Biochemist: The target is a T9SS type A sorting domain-containing protein from Cytophagales, possibly just one domain of it.

Target sequence: MKRILTVWIILLAASCKVFAQDGDSLRVQSETPDFFKSIHLFPNPAVEYINVKVDHAKATDIRVTLHNIIGNEMTIETEIIDEHTLRVRVKDFPVGYYLLALRDKNSRHTGTFKFVKR

Starting minibinder: SNYAREMRRFRRFIREAEKERGPLTPEIFERYMRFMKEVKKEYGDNIPEELLEEIEQLWLKVLDKLEAAQ

Computed backbone of the complex, before any changes:
Amino acid sequence: MKRILTVWIILLAASCKVFAQDGDSLRVQSETPDFFKSIHLFPNPAVEYINVKVDHAKATDIRVTLHNIIGNEMTIETEIIDEHTLRVRVKDFPVGYYLLALRDKNSRHTGTFKFVKR
Amino acid sequence: SNYAREMRRFRRFIREAEKERGPLTPEIFERYMRFMKEVKKEYGDNIPEELLEEIEQLWLKVLDKLEAAQ
């Protein structure tokens, strides 16, 4: 009786830790040096736009999220400029540091890049 | 104090993040985001400005180091 209750309590505690370890970052996330070298952000500092050029992927396959340096996600607009380039409008964002997170839907590579908005 | 505790936790995270080789990983980025979520939960709208400045300075040093290691 008492021993059965103890086992159940231990199992519940272990379940909580499993949820914390089942992050999406472990499944298909890969940040290879080749992927990072294939991504070019410009201009840095950015004024009105930050362009994202991807050497070996189509711009339409790239998903982008943007956070400020303290972790708030920004609402962004993206535009496809050409087959390998997209841009993000940052004109109205406060001056400061930003983190641009990219994911290629096809290769499942991801990367996070720092830039400055002037 | 809450300030000192949060800074000790953050400095530990920074030391671990600085051991990474190569670019900022999604795992390290998500840990930073979780830490900031916890800070915002603890302080609400009243996060001390000097706490944010200290966090930012250490975080930027890590980001610069990881970028340079590429």

Structural biologist: Every structure and every verdict on binding here is computed, not measured.

Biochemist: Binder Y32, in helix 2, lies against target I69 and hydrogen-bonds to its backbone. After Y32→M, how well does this binder bind?

Structural biologist: Probably far less well, and no reliable bound arrangement emerges. Methionine has neither the ring nor the hydroxyl, so it likely gives up both the fit and the hydrogen bond. The starting design remains our template, the best so far.

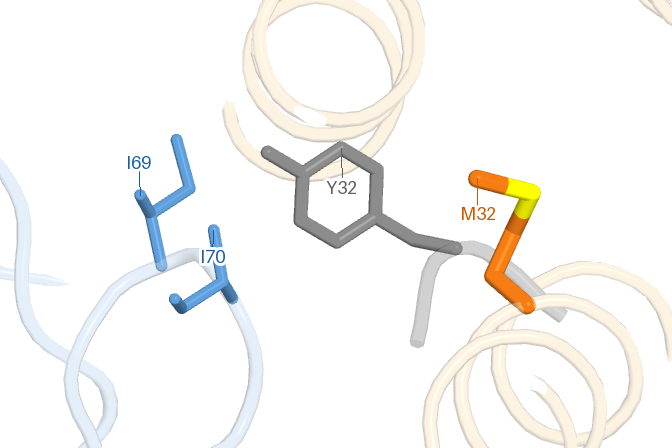
Y32→M near target I69 and I70, with the old side chain gray, the new one orange and target residues blue. Only one of the repeated predictions is pictured each time, with dashes for its possible hydrogen bonds; a bond that most other predictions lack is treated as absent in the text.

Biochemist: Binder L24 sits in a loop, touching target T112. Would L24→Y strengthen the grip?

Structural biologist: No, it weakens the predicted grip, so leucine stays. This candidate cannot be placed on the target with confidence, which leaves the cause unclear.

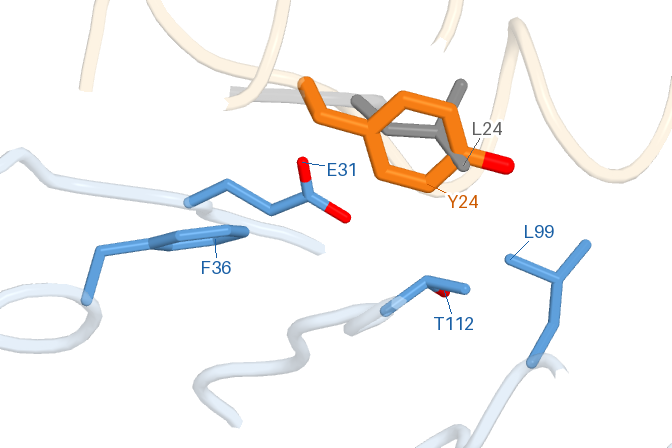
L24→Y, overlaid on the template's pose, near target E31, F36, L99 and T112.

Biochemist: Binder E56, in helix 3, rests against target I69. Does E56→R do anything to binding at all?

Structural biologist: Not really, it's predicted to be neutral, and the template stands. Arginine touches target I69 and I70, and binder Y32 also reaches I70, but the extra contact brings no evident benefit.

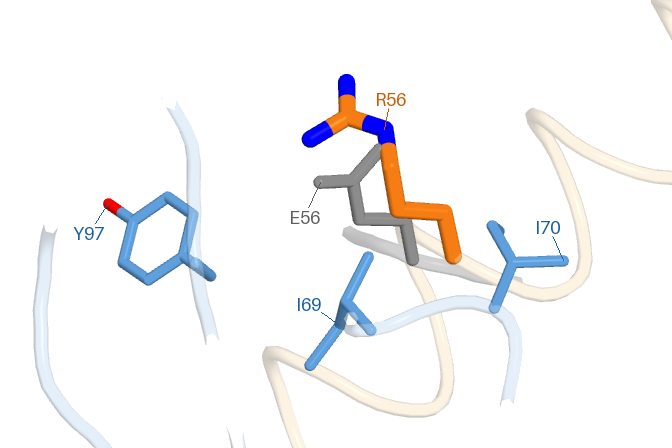
E56→R beside target I69, I70 and Y97.

Biochemist: And after E56→K, at that same spot against target I69, how well does it bind?

Structural biologist: Probably better, and K56 enters the template. Lysine touches I69 just as glutamate does, so the contacts don't explain the gain. Nor does positive charge alone, given the arginine result.

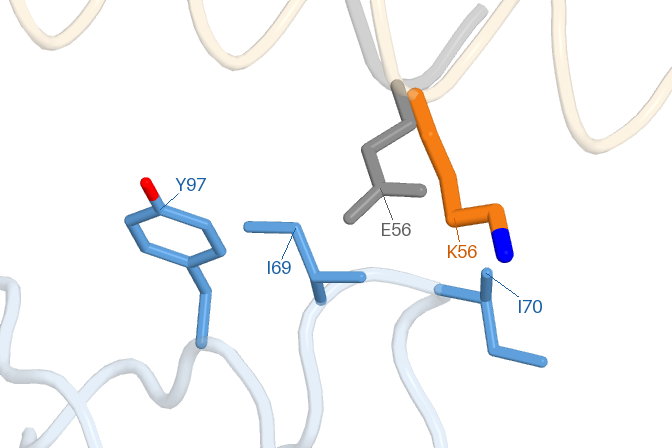
E56→K beside target I69, I70 and Y97.

Biochemist: Back to the binder's loop leucine on target T112. Would L24→F tighten the hold?

Structural biologist: Yes, it strengthens predicted binding, and F24 is carried forward. It contacts target L99, T112 and F113, and the backbones of binder F24 and T25 hydrogen-bond to T112. Binder P26 also meets T112, and binder Y32 reaches L99. The ring seems to seat the loop in a greasy spot where tyrosine's hydroxyl may be unwelcome.

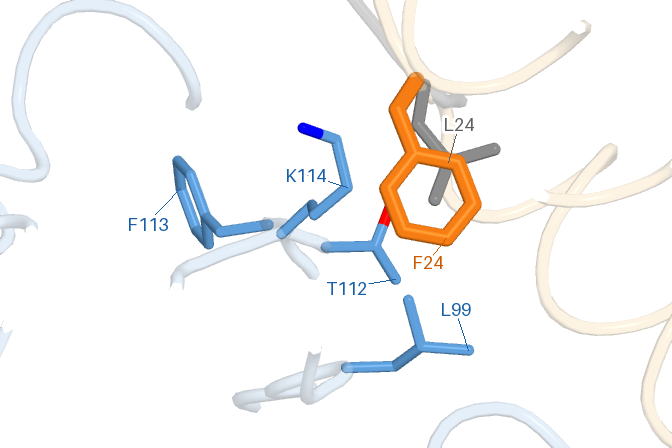
L24→F, with the earlier binder overlaid on the new pose, near target L99, T112, F113 and K114.

Biochemist: Binder F24 now lies on target L99, T112 and F113, while K41 in helix 2 has no lasting target contact. Does F24→Y + K41→R affect binding?

Structural biologist: Yes, it is predicted to weaken it greatly, leaving no dependable pose. Neither replacement is kept. Burying a hydroxyl is costly, and the earlier tyrosine result points that way, but K41→R could contribute too.

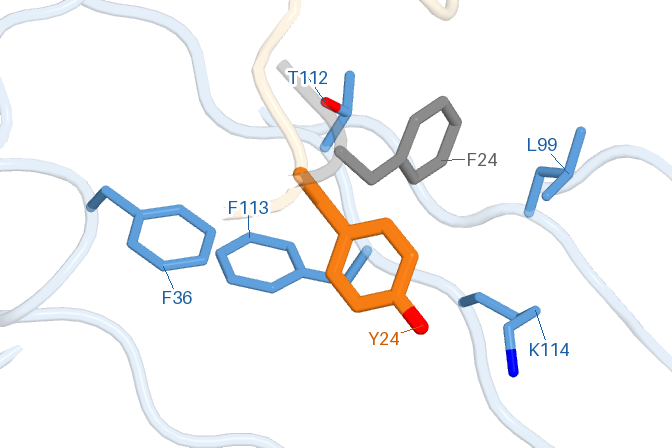
F24→Y, overlaid on the template's pose, near target F36, L99, T112, F113 and K114.

Biochemist: F24→V puts a small branched side chain in place of that ring on target L99, T112 and F113. How well does this candidate bind?

Structural biologist: Probably much less well, so F24 stays. Valine touches only T112, binder T25 loses its hydrogen bond, and binder P26 comes off target T110 and T112. Valine is presumably too short to anchor the loop.

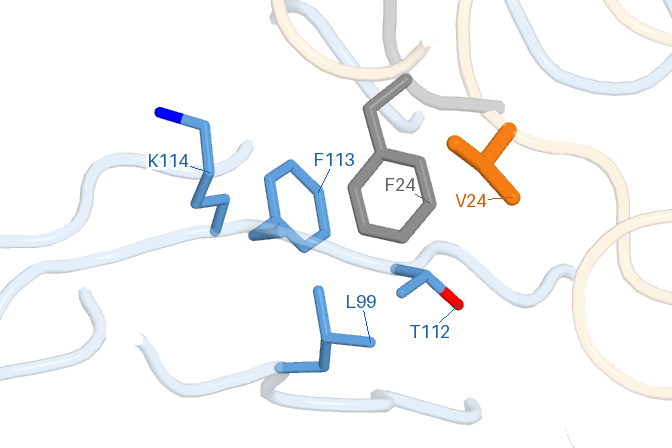
F24→V beside target L99, T112, F113 and K114.

Biochemist: Binder K41 has no regular partner on the target. Would K41→I strengthen the grip?

Structural biologist: No, the modelled grip is far weaker, and lysine stays. Isoleucine finds no partner either, and binder Y32 gains a contact with target I70, so the contacts don't account for the loss.

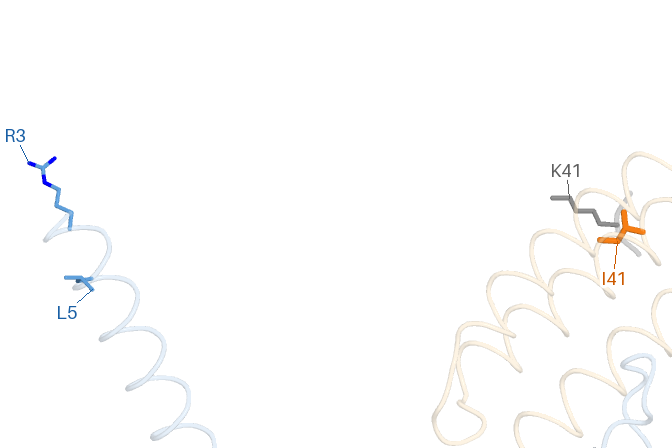
K41→I with target R3 and L5.

Biochemist: Binder F24 meets target L99, T112 and F113, and P26, at the start of helix 2, meets target T110 and T112. Does F24→V + P26→A change binding?

Structural biologist: Yes, computed binding falls sharply, and the template is unchanged. The binder shifts, with V24 only grazing T112 and A26 grazing T110. Binder T25 loses its hydrogen bond, F29 leaves target A101, and Y32 leaves target L99. Valine alone is already very damaging, so alanine's share is unknown.

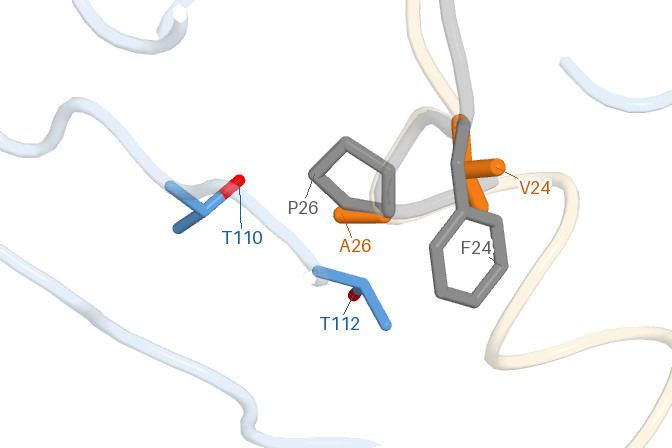
F24→V + P26→A, with the earlier binder overlaid on the new pose, near target T110 and T112.

Biochemist: Binder W59, in helix 3, lies across target I69 and L99. How does binding fare after W59→Y?

Structural biologist: Probably far worse, so tryptophan is retained. No convincing complex emerges. Tyrosine's smaller ring may be unable to cover both hydrophobic side chains.

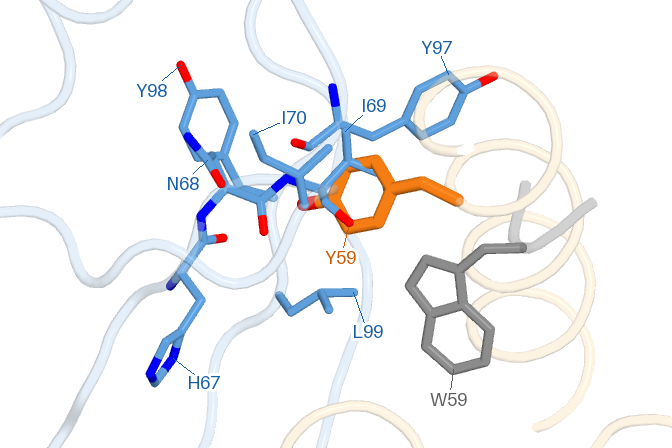
W59→Y, overlaid on the template's pose, near target residues including I69, Y97 and L99.

Biochemist: Binder Y32 hydrogen-bonds to the target's I69 backbone and touches its L99, while binder K40 hydrogen-bonds to target N72. Would Y32→G + K40→I improve the hold?

Structural biologist: No, the predicted hold is much weaker, and both are dropped. The binder's placement becomes uncertain. Neither new residue can make those side-chain hydrogen bonds, and glycine may loosen the helix, but the two effects can't be separated.

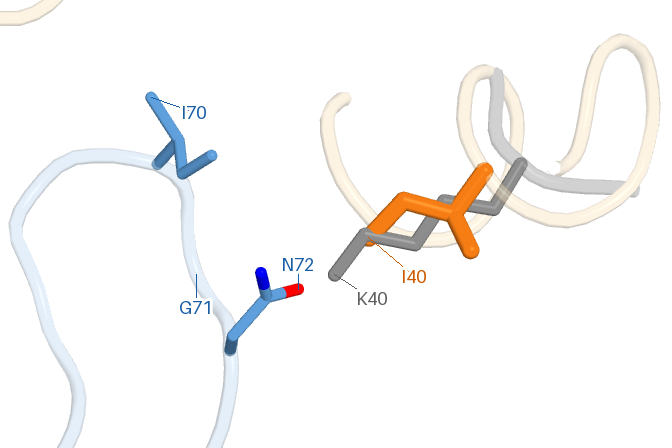
K40→I, overlaid on the template's pose, near target I70, G71 and N72.

Biochemist: Binder Q57, in helix 3, makes no consistent contact with the target. Does Q57→R do anything at all?

Structural biologist: Yes, it strengthens predicted binding, and R57 joins the template. Arginine makes no consistent contact either, so any explanation, such as longer-range electrostatics or a steadier helix, is a guess.

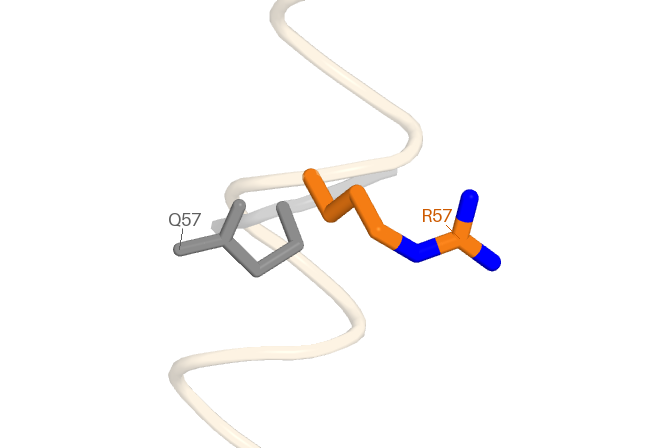
Q57→R, with no target residue near enough to show.

Biochemist: Binder L63, further along helix 3, leans on target K114. After L63→F, how well does it bind?

Structural biologist: Probably far less well, so leucine stays. There is no trustworthy pose to inspect. A rigid ring might crowd K114, which forms salt bridges with binder D64 and E67.

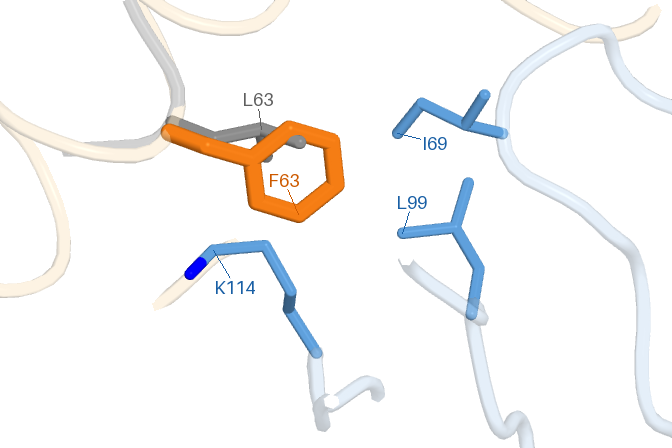
L63→F, overlaid on the template's pose, near target I69, L99 and K114.

Biochemist: Binder I47 is a loop residue without a stable target contact. Would I47→V strengthen the grip?

Structural biologist: No, binding is expected to stay roughly where it is, and the template keeps isoleucine. Valine doesn't engage the target either, and one carbon fewer here likely matters little.

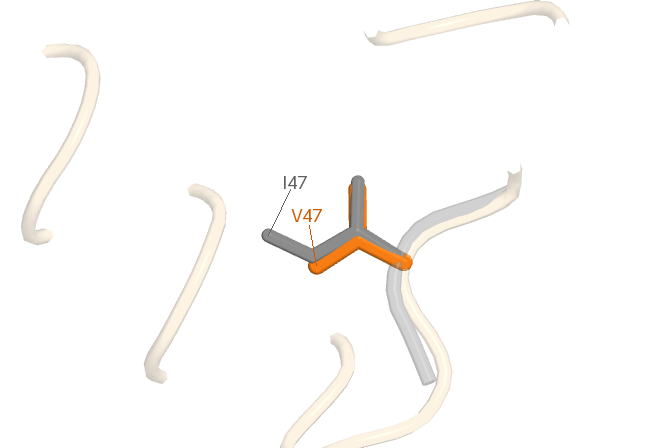
I47→V, with no target residue near enough to show.

Biochemist: Binder M33, in helix 2, nestles against target H67 and G71. Does M33→Q make any difference?

Structural biologist: Yes, it greatly weakens modelled binding, so methionine remains. The candidate has no well-defined position on the target. Glutamine is similar in length, but its polar amide may be costly to bury there.

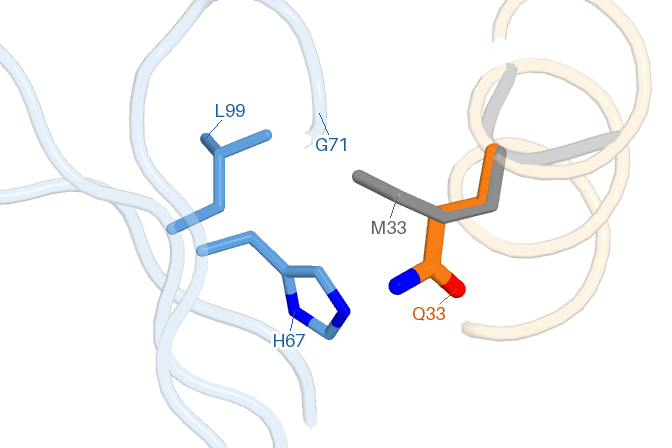
M33→Q, overlaid on the template's pose, near target H67, G71 and L99.

Biochemist: Binder A17, in helix 1, has no persistent target contact, and P23, in the following loop, touches target F36. How well does it bind after A17→V + P23→G?

Structural biologist: Probably better, and both enter the template. Neither new residue holds a contact with the target, so the interface offers no clear reason. Glycine might relax the loop beside F24, or valine might improve the binder's own packing, but the credit belongs to the pair.

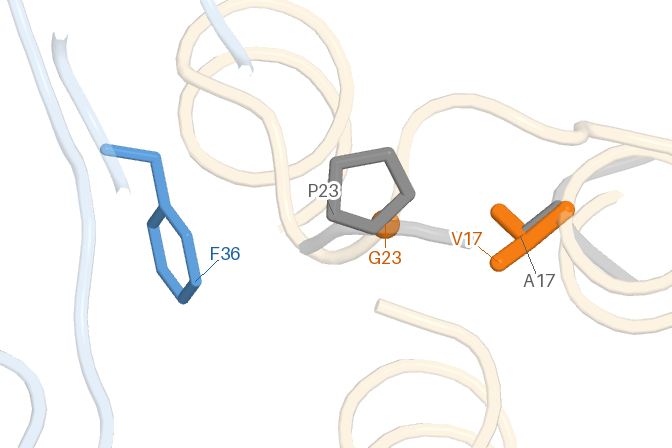
A17→V + P23→G with target F36.

Biochemist: Binder F24 still sits on target L99, T112 and F113. Would F24→L, restoring the original residue, strengthen this template's grip?

Structural biologist: No, it weakens the predicted grip by a wide margin, so F24 stays. Leucine reaches only T112, the backbone hydrogen bonds to that residue disappear, and binder P26 loses target G111 and T112. The loop's seating again appears to depend on phenylalanine.

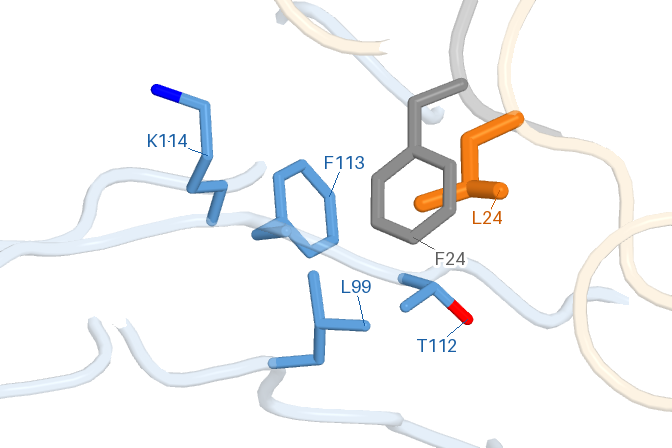
F24→L beside target L99, T112, F113 and K114.

Biochemist: Binder K56 now touches target I69 and I70, and binder L63 touches target K114. Does K56→G + L63→Y alter binding?

Structural biologist: Yes, it is predicted to be far weaker, with no credible bound pose, and neither is kept. Glycine removes a contacting side chain, and tyrosine may crowd the site as suspected for phenylalanine at 63. Either or both could be responsible.

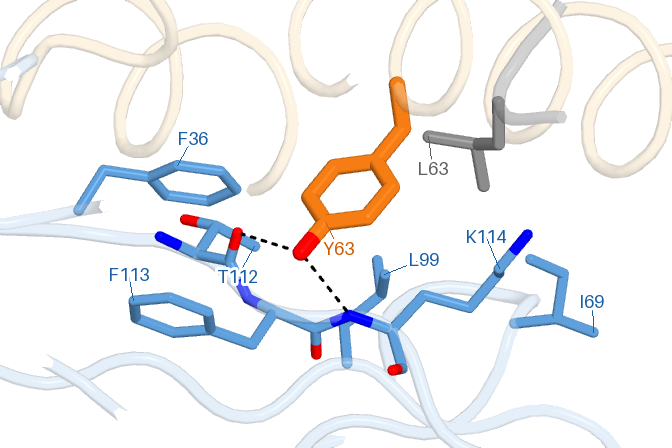
L63→Y near target residues including I69, L99 and K114.

Biochemist: Which design comes out best overall?

Structural biologist: The one carrying A17→V + P23→G + L24→F + E56→K + Q57→R. It is predicted to bind far better than the starting design, with a confidently modelled interface.

Final sequence: SNYAREMRRFRRFIREVEKERGGFTPEIFERYMRFMKEVKKEYGDNIPEELLEEIKRLWLKVLDKLEAAQ

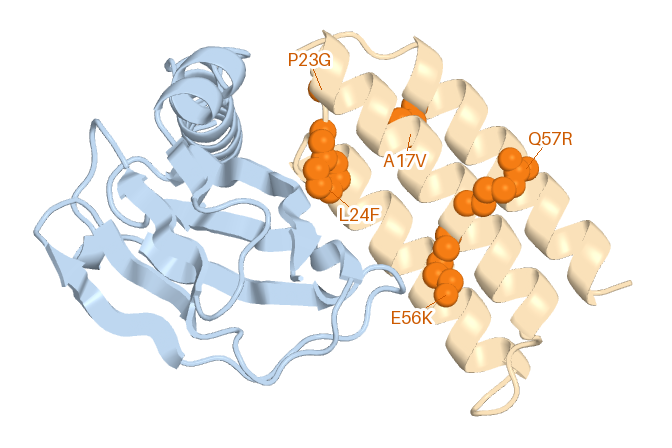
The final complex, with the target pale blue, the binder pale orange and side chains that differ from the start as orange spheres.

Biochemist: So what does this target want from a binder?

Structural biologist: The predictions favor hydrophobic cover over its strand residues H67, L99, T112 and F113 and its loop residues I69 and I70, backed by hydrogen bonds. At binder position 24 they prefer phenylalanine to leucine, valine or tyrosine, apparently because it settles binder residues 24 to 26 against target T112. They also favor Y32 for its ring and hydroxyl, a flexible nonpolar M33, the broad W59 and an aliphatic L63.

Around these, binder F29, M36 and L60 add packing, K40 hydrogen-bonds to the target's I70 to N72 loop, and D64 and E67 pair with target K114, though none is tested alone. Lysine at 56, arginine at 57 and V17 with G23 are favored for reasons the contacts leave open.

The predictions argue against shrinking the binder's aromatic anchors, adding polar groups at 24 or 33, or putting a ring at 63. They also disfavor isoleucine at 41, so a position with no steady contact is not necessarily free to change.